# Substitutions in a minibinder against ribosomal protein eS6

The target was small ribosomal subunit protein eS6 from Halolamina.

Target sequence: MAELKLVVSDPDTGNTYQTEVDGQDANRFLGRSLGEEVDGDVVGLSESTLKLTGGSDAAGRPMREDVAGSDLKQLLLEGGVGYHPEKDGERRRVTVRGAEFSEESAQVNAMVLGDEDVAAAFGEGDDEDAE

Starting binder sequence: DRRREEARRKFREFLDEVMEVFRGGEFEKFLDVLIEFFNELSEILEDGEYMVDLFNEFFDTFTYYLYSDEDKEEMAEKMREDMEEKFEEFLRAV

In silico complex, binder last:
């Protein structure tokens, strides 16, 4: 059974929302990779798309766009995201997942592409009269 | 300016929470803390540009250090330093 936590960011406002999807809605992400787009109607944004920007498994092992497949891989990193090379020439082993979403995926980071009111779709119209 | 000062104050609070969560290995709590911080930050700065980029950088920084094969306390301190550098770079951009 696929159950995914969706973390959805609105680049127009900078706000971030989360929700959970399961069943057919969660299955829309299987086989997709980071950088691809998914129809926004899974979160009530039928005229928008979601660009897949990140994700992880249940333990939080991050997905990495330039790693093929969906399996765990150990990488040797000298610098870049998540590693600061304070010691000259030193590499570190980190564990990541490949870029493809699978049954092991538990959490998705996505960015809204479109002009719809994202806050309204998540029931958070704070800029009007929200609680 | 005053908005940047307030953002730095919230960032320090966020970072203290993240350090506790990191030491406990509690990835789900990290997501909650991260989302709350970015929603507070967007209210303070009233500018969404670069927010998604910073969100993704903080997400990656936490998760990459969490699953490195080195000492947890050493990784926590490196994570703190990286997030501080990324946050200051972000503030320069906005």

All structures and binding effects described here were computed rather than measured.

## Helix 3 and the target loop around Gly60

With p.Thr63Ile, p.Tyr64Phe and p.Glu85Tyr in the binder, predicted affinity fell far below that of the starting design. In helix 3, binder Thr63 and Tyr64 had rested against target Pro62, with Tyr64 also contacting Leu77, Val94 and Val96 and hydrogen-bonding to Arg64. Binder Glu85, in helix 4, had only grazed target His84. The variant could not be placed reliably on the target, so the cause remained unclear, and the starting design was retained.

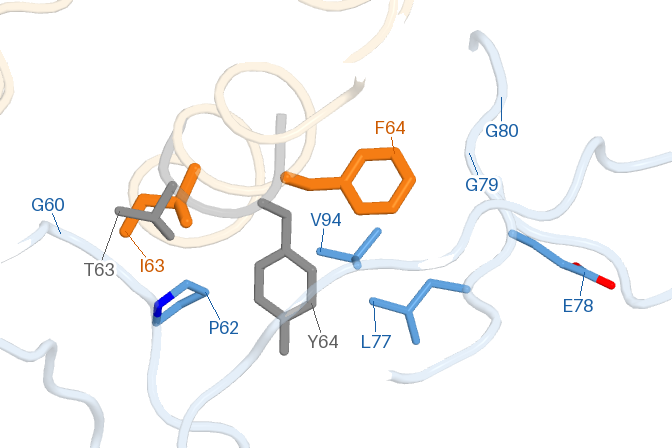
Binder p.Tyr64Phe and p.Thr63Ile near target Pro62, Leu77 and Val94, with old side chains gray, new ones orange and target residues blue. These views use one predicted model apiece and draw its polar contacts as dashes; some don't hold up in repeat predictions, and the text doesn't count them.

The variant carrying p.Met51Leu and p.Tyr67Ser was predicted to be affinity-enhancing. Binder Leu51 kept methionine's contact with target Gly14. Further along helix 3, Ser67 gave up tyrosine's contacts with target Ala59, Gly60 and Arg61 but retained the backbone hydrogen bond to Thr95, suggesting that the ring was dispensable. Both substitutions were carried forward.

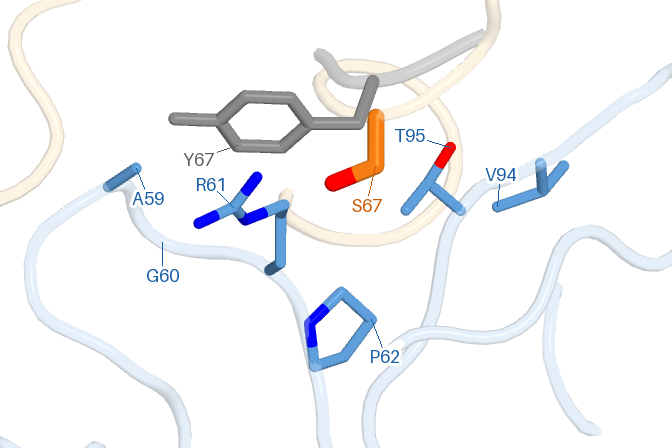
Binder p.Tyr67Ser near target Ala59, Gly60, Arg61 and Thr95.

Under p.Thr63Met, p.Tyr64Leu and p.Leu66Gln, modelled affinity went up. Binder Met63 reached target Gly60 as well as Pro62, while Leu64 lay against target Leu77, Val81 and Val94 without tyrosine's hydrogen bond to Arg64. Binder Gln66 made no persistent contact. Flexible aliphatic side chains may have suited this largely nonpolar patch, although no substitution was tested alone. All three joined the best design so far.

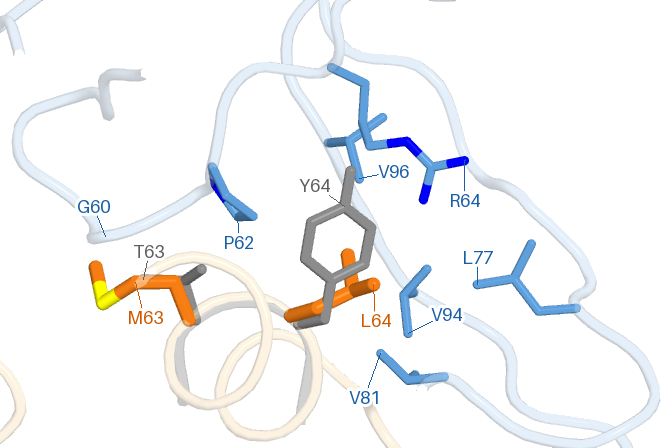
Binder p.Tyr64Leu and p.Thr63Met near target Gly60, Pro62, Leu77 and Val94.

## Helices 2 to 4 and the flanks of the interface

The variant with p.Phe27Met, p.Glu70Val and p.Lys78Arg seemed, in the model, to bind about as strongly as the best design so far. Binder Met27 still covered target Ala59 and Gly60, and loop residue Val70 still met target Arg92. In helix 4, Arg78 reached target His84 but remained near the like-charged Arg92. The substitutions were not retained.

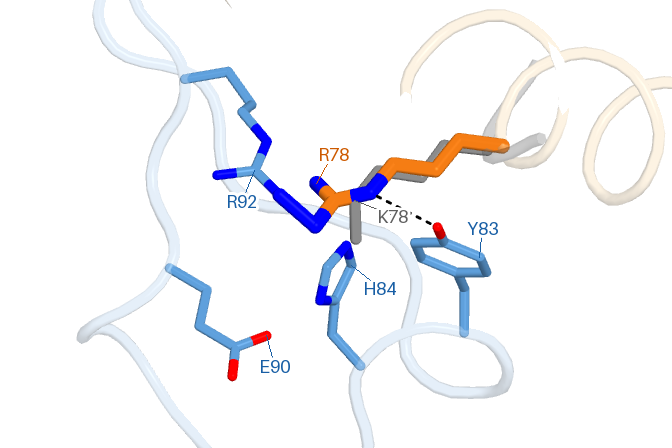
Binder p.Lys78Arg near target His84, Glu90 and Arg92.

For p.Ser42Ala with p.Gly48Pro, predicted binding deteriorated, and the pair was dropped. Binder Ala42, in helix 2, lacked serine's hydrogen bond to target Asn15. Early in helix 3, Pro48 pressed against target Asp12 and Thr13, while the backbone bond between binder Glu49 and target Pro11 disappeared. The lost bonds may have mattered in combination.

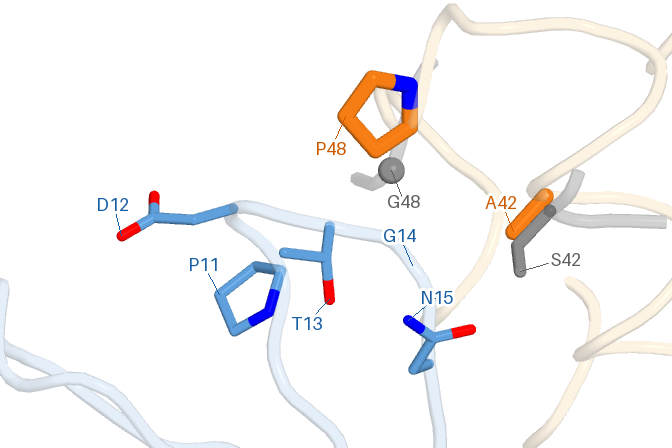
Binder p.Ser42Ala and p.Gly48Pro beside target Pro11 through Asn15.

The form bearing p.Asn39Phe and p.Glu70Gln was expected to grip the target about as tightly as the best design so far. In helix 2, Phe39 exchanged a hydrogen bond to the target Thr16 backbone for packing against Tyr17, possibly an even trade. Binder Gln70 stayed against target Arg92. Neither substitution was kept.

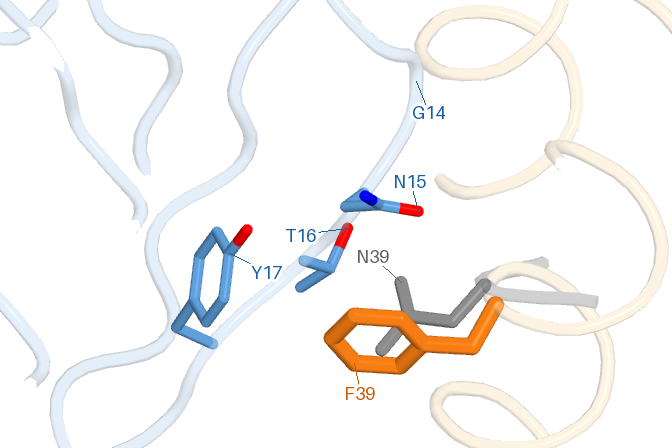
Binder p.Asn39Phe near target Asn15, Thr16 and Tyr17.

When the binder carried p.Phe27Met, p.Glu49Arg and p.Phe59Ile, its computed affinity fell, and the variant was set aside. In helix 3, Phe59 had spanned target Gly55, Gln107 and Asn109, whereas Ile59 only brushed Asn109. Binder Met27 lost target Ala59, and binder Arg49 added packing against target Pro11 and Met111. Since Met27 had been tolerated earlier, removal of the flat Phe59 ring was a plausible cause.

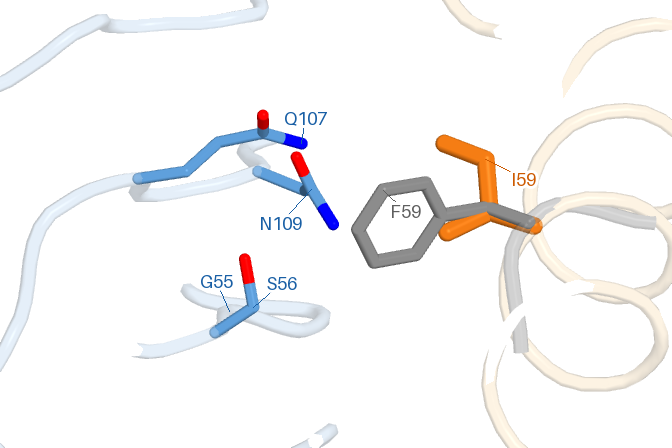
Binder p.Phe59Ile near target Gly55, Gln107 and Asn109.

The combination of p.Phe38Ile and p.Met75Ile was modelled as affinity-enhancing, and both were carried forward. Binder Ile38, in helix 2, only skimmed target Gly14 and Thr16, and Ile75, in helix 4, touched target Arg92 less than methionine had. Binder Ser67 regained a backbone bond to target Thr95 that had lapsed with the substitutions at positions 63, 64 and 66. Contacts at the substituted sites did not explain the gain, which may have reflected repacking between the helices.

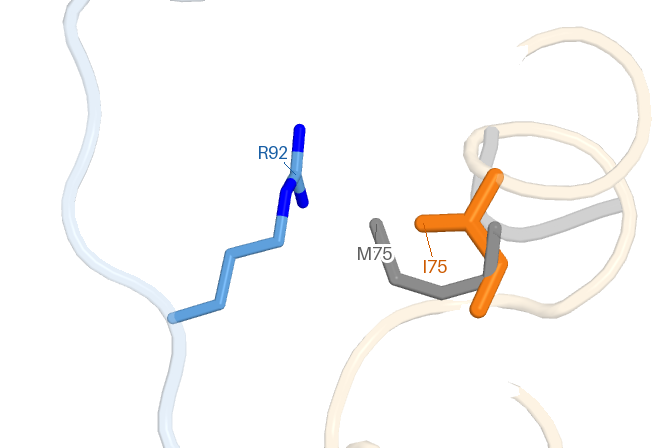
Binder p.Met75Ile near target Arg92.

Under p.Gly48Pro and p.Phe55Leu, predicted affinity went down, and neither was adopted. In helix 3, Leu55 kept target Thr16 but lost Val7, perhaps for lack of reach. Binder Pro48 again met target Asp12 and Thr13. Backbone bonds from binder Glu49, Ser67 and Asp69 to target Pro11, Thr95 and Arg93, respectively, were also lost, suggesting a wider shift in the fit.

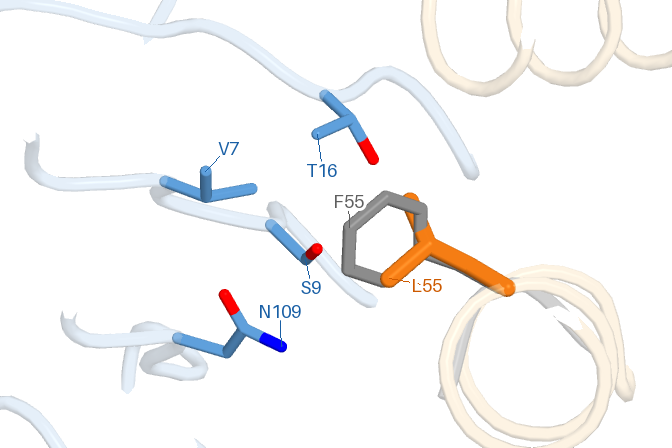
Binder p.Phe55Leu near target Val7 and Thr16.

## The binder loops and adjoining helices

The variant with p.Ser42Ala and p.Ser68Ile appeared in the prediction to bind about as strongly as the best design so far, and was not kept. Binder Ala42 again forfeited the bond to target Asn15, while loop residue Ile68 settled against target Arg92 and Val94. That packing, with a salt bridge from binder Glu74 to target Arg92, may have offset lost backbone bonds to target Arg93 and Thr95.

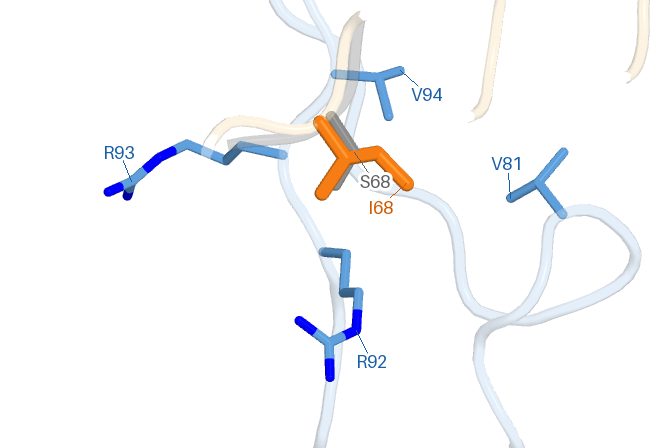
Binder p.Ser68Ile near target Arg92, Arg93 and Val94.

For p.Glu26Asp, p.Asp47Ala and p.Gly48Pro, computed binding held steady, leaving the best design so far unchanged. Binder loop positions 26 and 47 had no lasting target contact before or after. Binder Pro48 once more touched target Asp12 and Thr13 while the neighbouring backbone bond to Pro11 vanished. That loss alone therefore seemed insufficient to explain the earlier declines with proline.

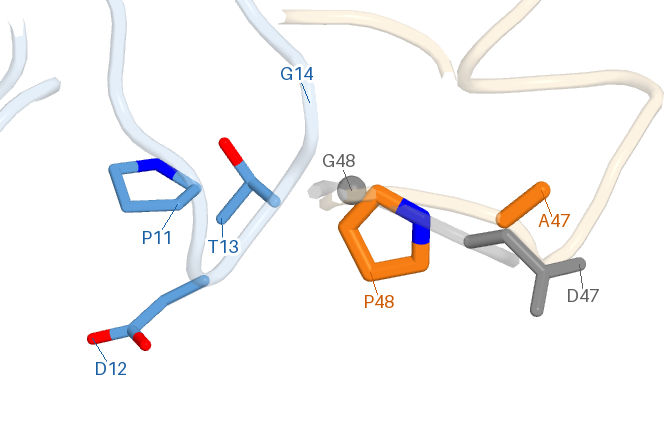
Binder p.Gly48Pro and p.Asp47Ala beside target Pro11 through Gly14.

The form bearing p.Ile38Asn and p.Tyr65Val was predicted to hold the target less tightly and was discarded. Binder Asn38 gained hydrogen bonds to target Gly14 and Thr16, and Val65, in helix 3, contacted target Val81 instead of Tyr83. Elsewhere, binder Phe27 left target Ala59 and Gly60, and binder Asn56 lost its bond to target Thr53. The new bonds may not have repaid the cost of desolvating an amide and disturbing the packing.

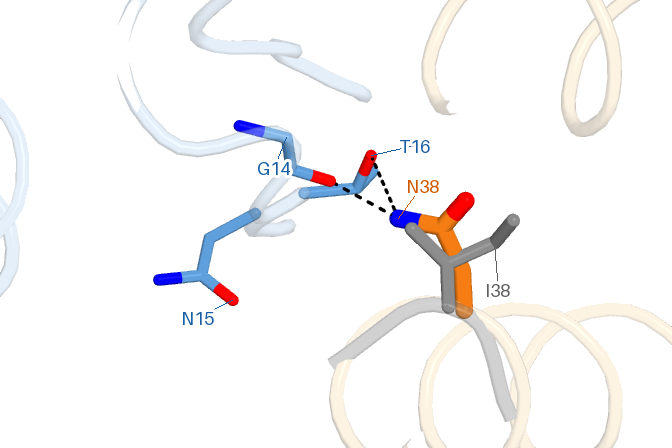
Binder p.Ile38Asn near target Gly14, Asn15 and Thr16.

With p.Glu49Arg and p.Val94Ala in the binder, expected affinity stayed level, and neither was retained. Binder Arg49 added packing against target Pro11 and Met111 and kept the bond to Pro11, which ran through the backbone and so plausibly tolerated the charge reversal. The binder's terminal residue 94 made no stable contact in either form.

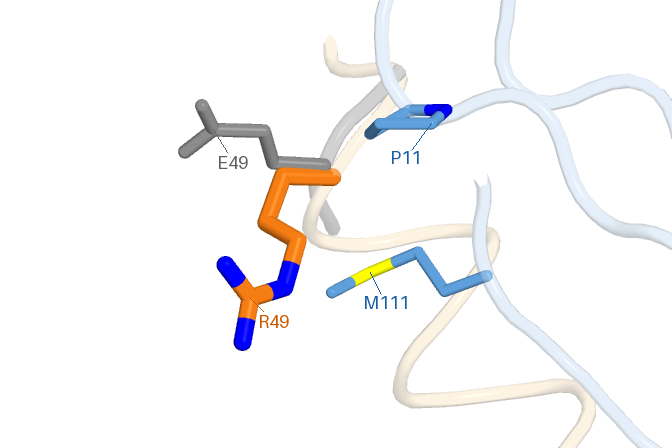
Binder p.Glu49Arg near target Pro11 and Met111.

## The helical faces over the target strands and loops

The variant carrying p.Leu31Val and p.Ser68Ile was computed to be affinity-preserving and was not taken further. In helix 2, the shorter Val31 only grazed target Lys5 and Val7, where leucine had packed. Binder Ile68 met target Val94, and binder Glu74 formed a salt bridge with target Arg92. Either these gains compensated or the leucine contacts contributed little.

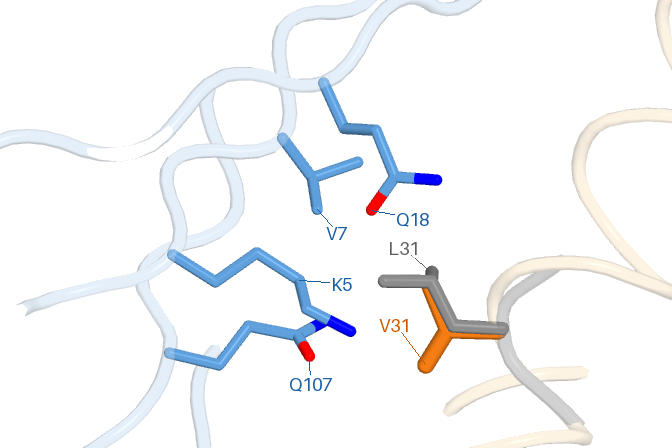
Binder p.Leu31Val near target Lys5, Val7, Gln18 and Gln107.

Under p.Leu51Val and p.Glu81Ala, modelled affinity held steady, and the pair was not kept. Binder Val51 still rested on target Gly14, suggesting that a smaller aliphatic side chain sufficed. Position 81, in helix 4, had no sustained target contact as either residue.

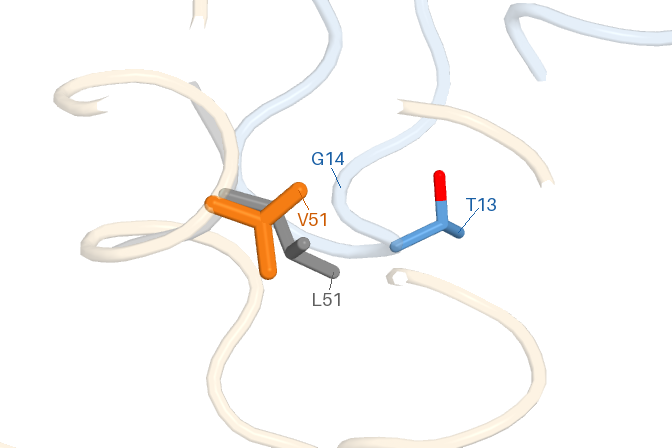
Binder p.Leu51Val near target Thr13 and Gly14.

The variant with p.Lys78Leu and p.Lys86Tyr seemed to match the best design so far in predicted binding and was not adopted. In helix 4, Leu78 removed a positive charge near target Arg92 but also most of the packing there, while Tyr86 found no steady partner. Binder Asp69 lost its backbone bond to target Arg93. Any relief of repulsion may have been cancelled by these losses.

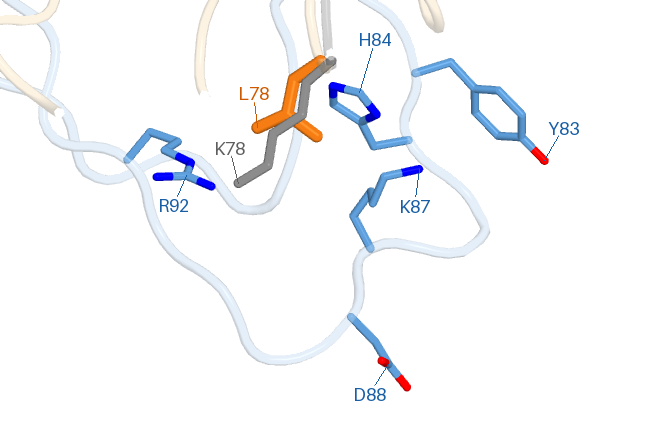
Binder p.Lys78Leu near target Tyr83, His84 and Arg92.

For p.Phe27Tyr with p.Leu51Tyr, predicted binding deteriorated sharply, and both were rejected. Binder Tyr27, in helix 2, no longer covered target Ala59 and Gly60, although binder Tyr51 still met target Gly14. Backbone bonds to target Arg93 and Thr95 also disappeared. The hydroxyl at position 27, the bulk at position 51, or both may have shifted the binder.

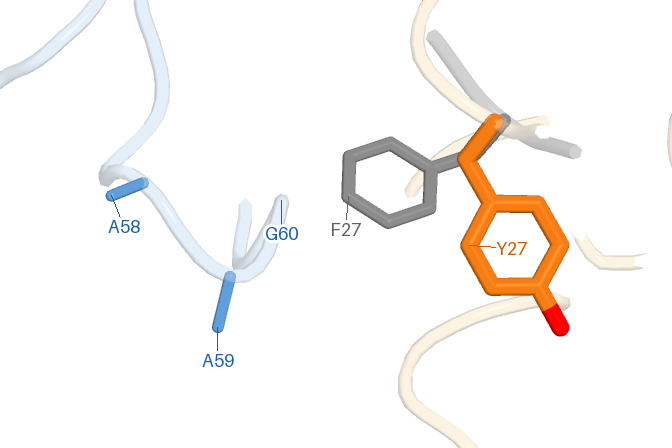
Binder p.Phe27Tyr near target Ala58, Ala59 and Gly60.

The form bearing p.Val52Leu, p.Phe59Leu and p.Tyr65Phe, all in helix 3, was modelled as gripping the target far less tightly and was dropped. Binder Leu52 kept target Ser9 and Met111 but lost Pro11. Binder Leu59 lost target Gly55 and scarcely reached Gln107, whereas binder Phe65 added target Gly82 and Arg92 to its Tyr83 contact. The decline again fitted a need for a ring at position 59, without isolating it.

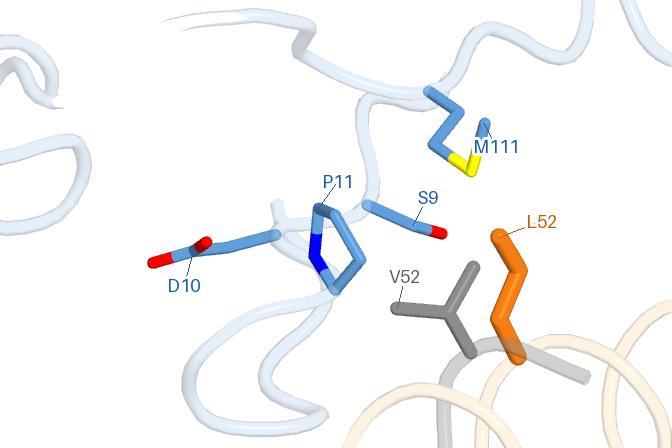
Binder p.Val52Leu near target Ser9, Pro11 and Met111.

When the binder carried p.Phe55Ile, p.Glu70Gln and p.Glu85Gln, its expected affinity fell steeply, and none was retained. Binder Ile55, like leucine before it, kept target Thr16 but lost Val7. Binder Gln70 lacked the salt bridge to target Arg92, and binder Gln85 lost the hydrogen bond to target His84. Removal of the ring probably contributed, but the polar losses could have done so too.

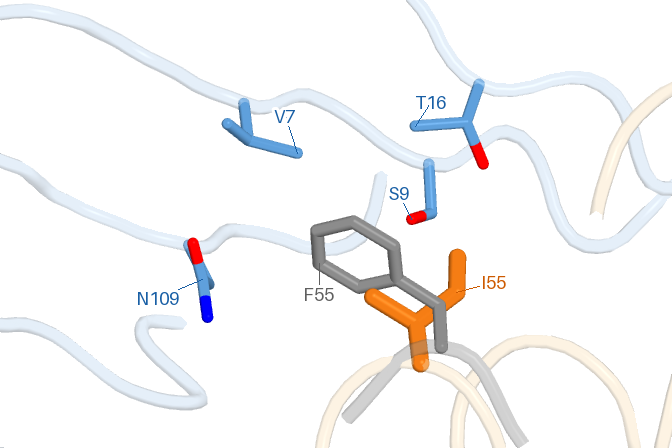
Binder p.Phe55Ile near target Val7, Ser9 and Thr16.

## The interface as a whole

The best design overall carried p.Phe38Ile, p.Met51Leu, p.Thr63Met, p.Tyr64Leu, p.Leu66Gln, p.Tyr67Ser and p.Met75Ile. Its predicted binding was far better than that of the starting design, and its interface was modelled with confidence.

Final binder sequence: DRRREEARRKFREFLDEVMEVFRGGEFEKFLDVLIEFINELSEILEDGEYLVDLFNEFFDTFMLYQSSDEDKEEIAEKMREDMEEKFEEFLRAV

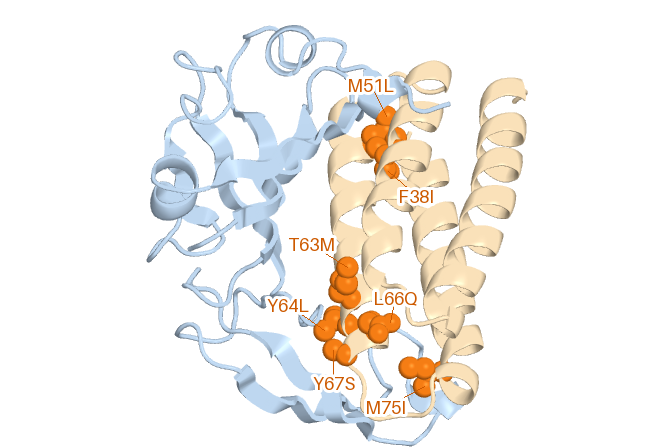
The final complex, with the target pale blue, the binder pale orange and side chains that differ from the start as orange spheres.

The predictions favored a nonpolar face on helix 3, with binder Phe55 over target Val7 and Thr16, and binder Phe59 over target Gly55 and Gln107. Every variant that replaced either ring with leucine or isoleucine fared worse, although each carried other substitutions. Around these rings, the preferred side chains were aliphatic: binder Leu51 at target Gly14, Val52 at target Pro11 and Met111, Met63 at target Pro62, and Leu64 at target Val94. Phenylalanine or methionine at binder position 27 could cover target Ala59 and Gly60. Isoleucines at binder positions 38 and 75 were favored as a pair despite little direct contact.

Polar contacts completed the favored interface. Binder Asp32, Asn39, Ser42 and Asn56 hydrogen-bonded to target Gln18, Thr16, Asn15 and Thr53, respectively. The binder's small Ser67 and nearby Asp69 paired through their backbones with target Thr95 and Arg93, while binder Glu70 formed a salt bridge with target Arg92. Several of these bonds were lost in neutral variants, so they appeared exchangeable.

The predictions disfavored the binder combinations of Tyr27 with Tyr51, Asn38 with Val65, Ala42 with Pro48, and Ile63 with Phe64 and Tyr85. Variants that added packing at binder positions 39, 49 or 68, or removed the charge at 78, brought no predicted gain. Overall, the models favored keeping the central phenylalanines and fitting aliphatic side chains around them over adding peripheral contacts.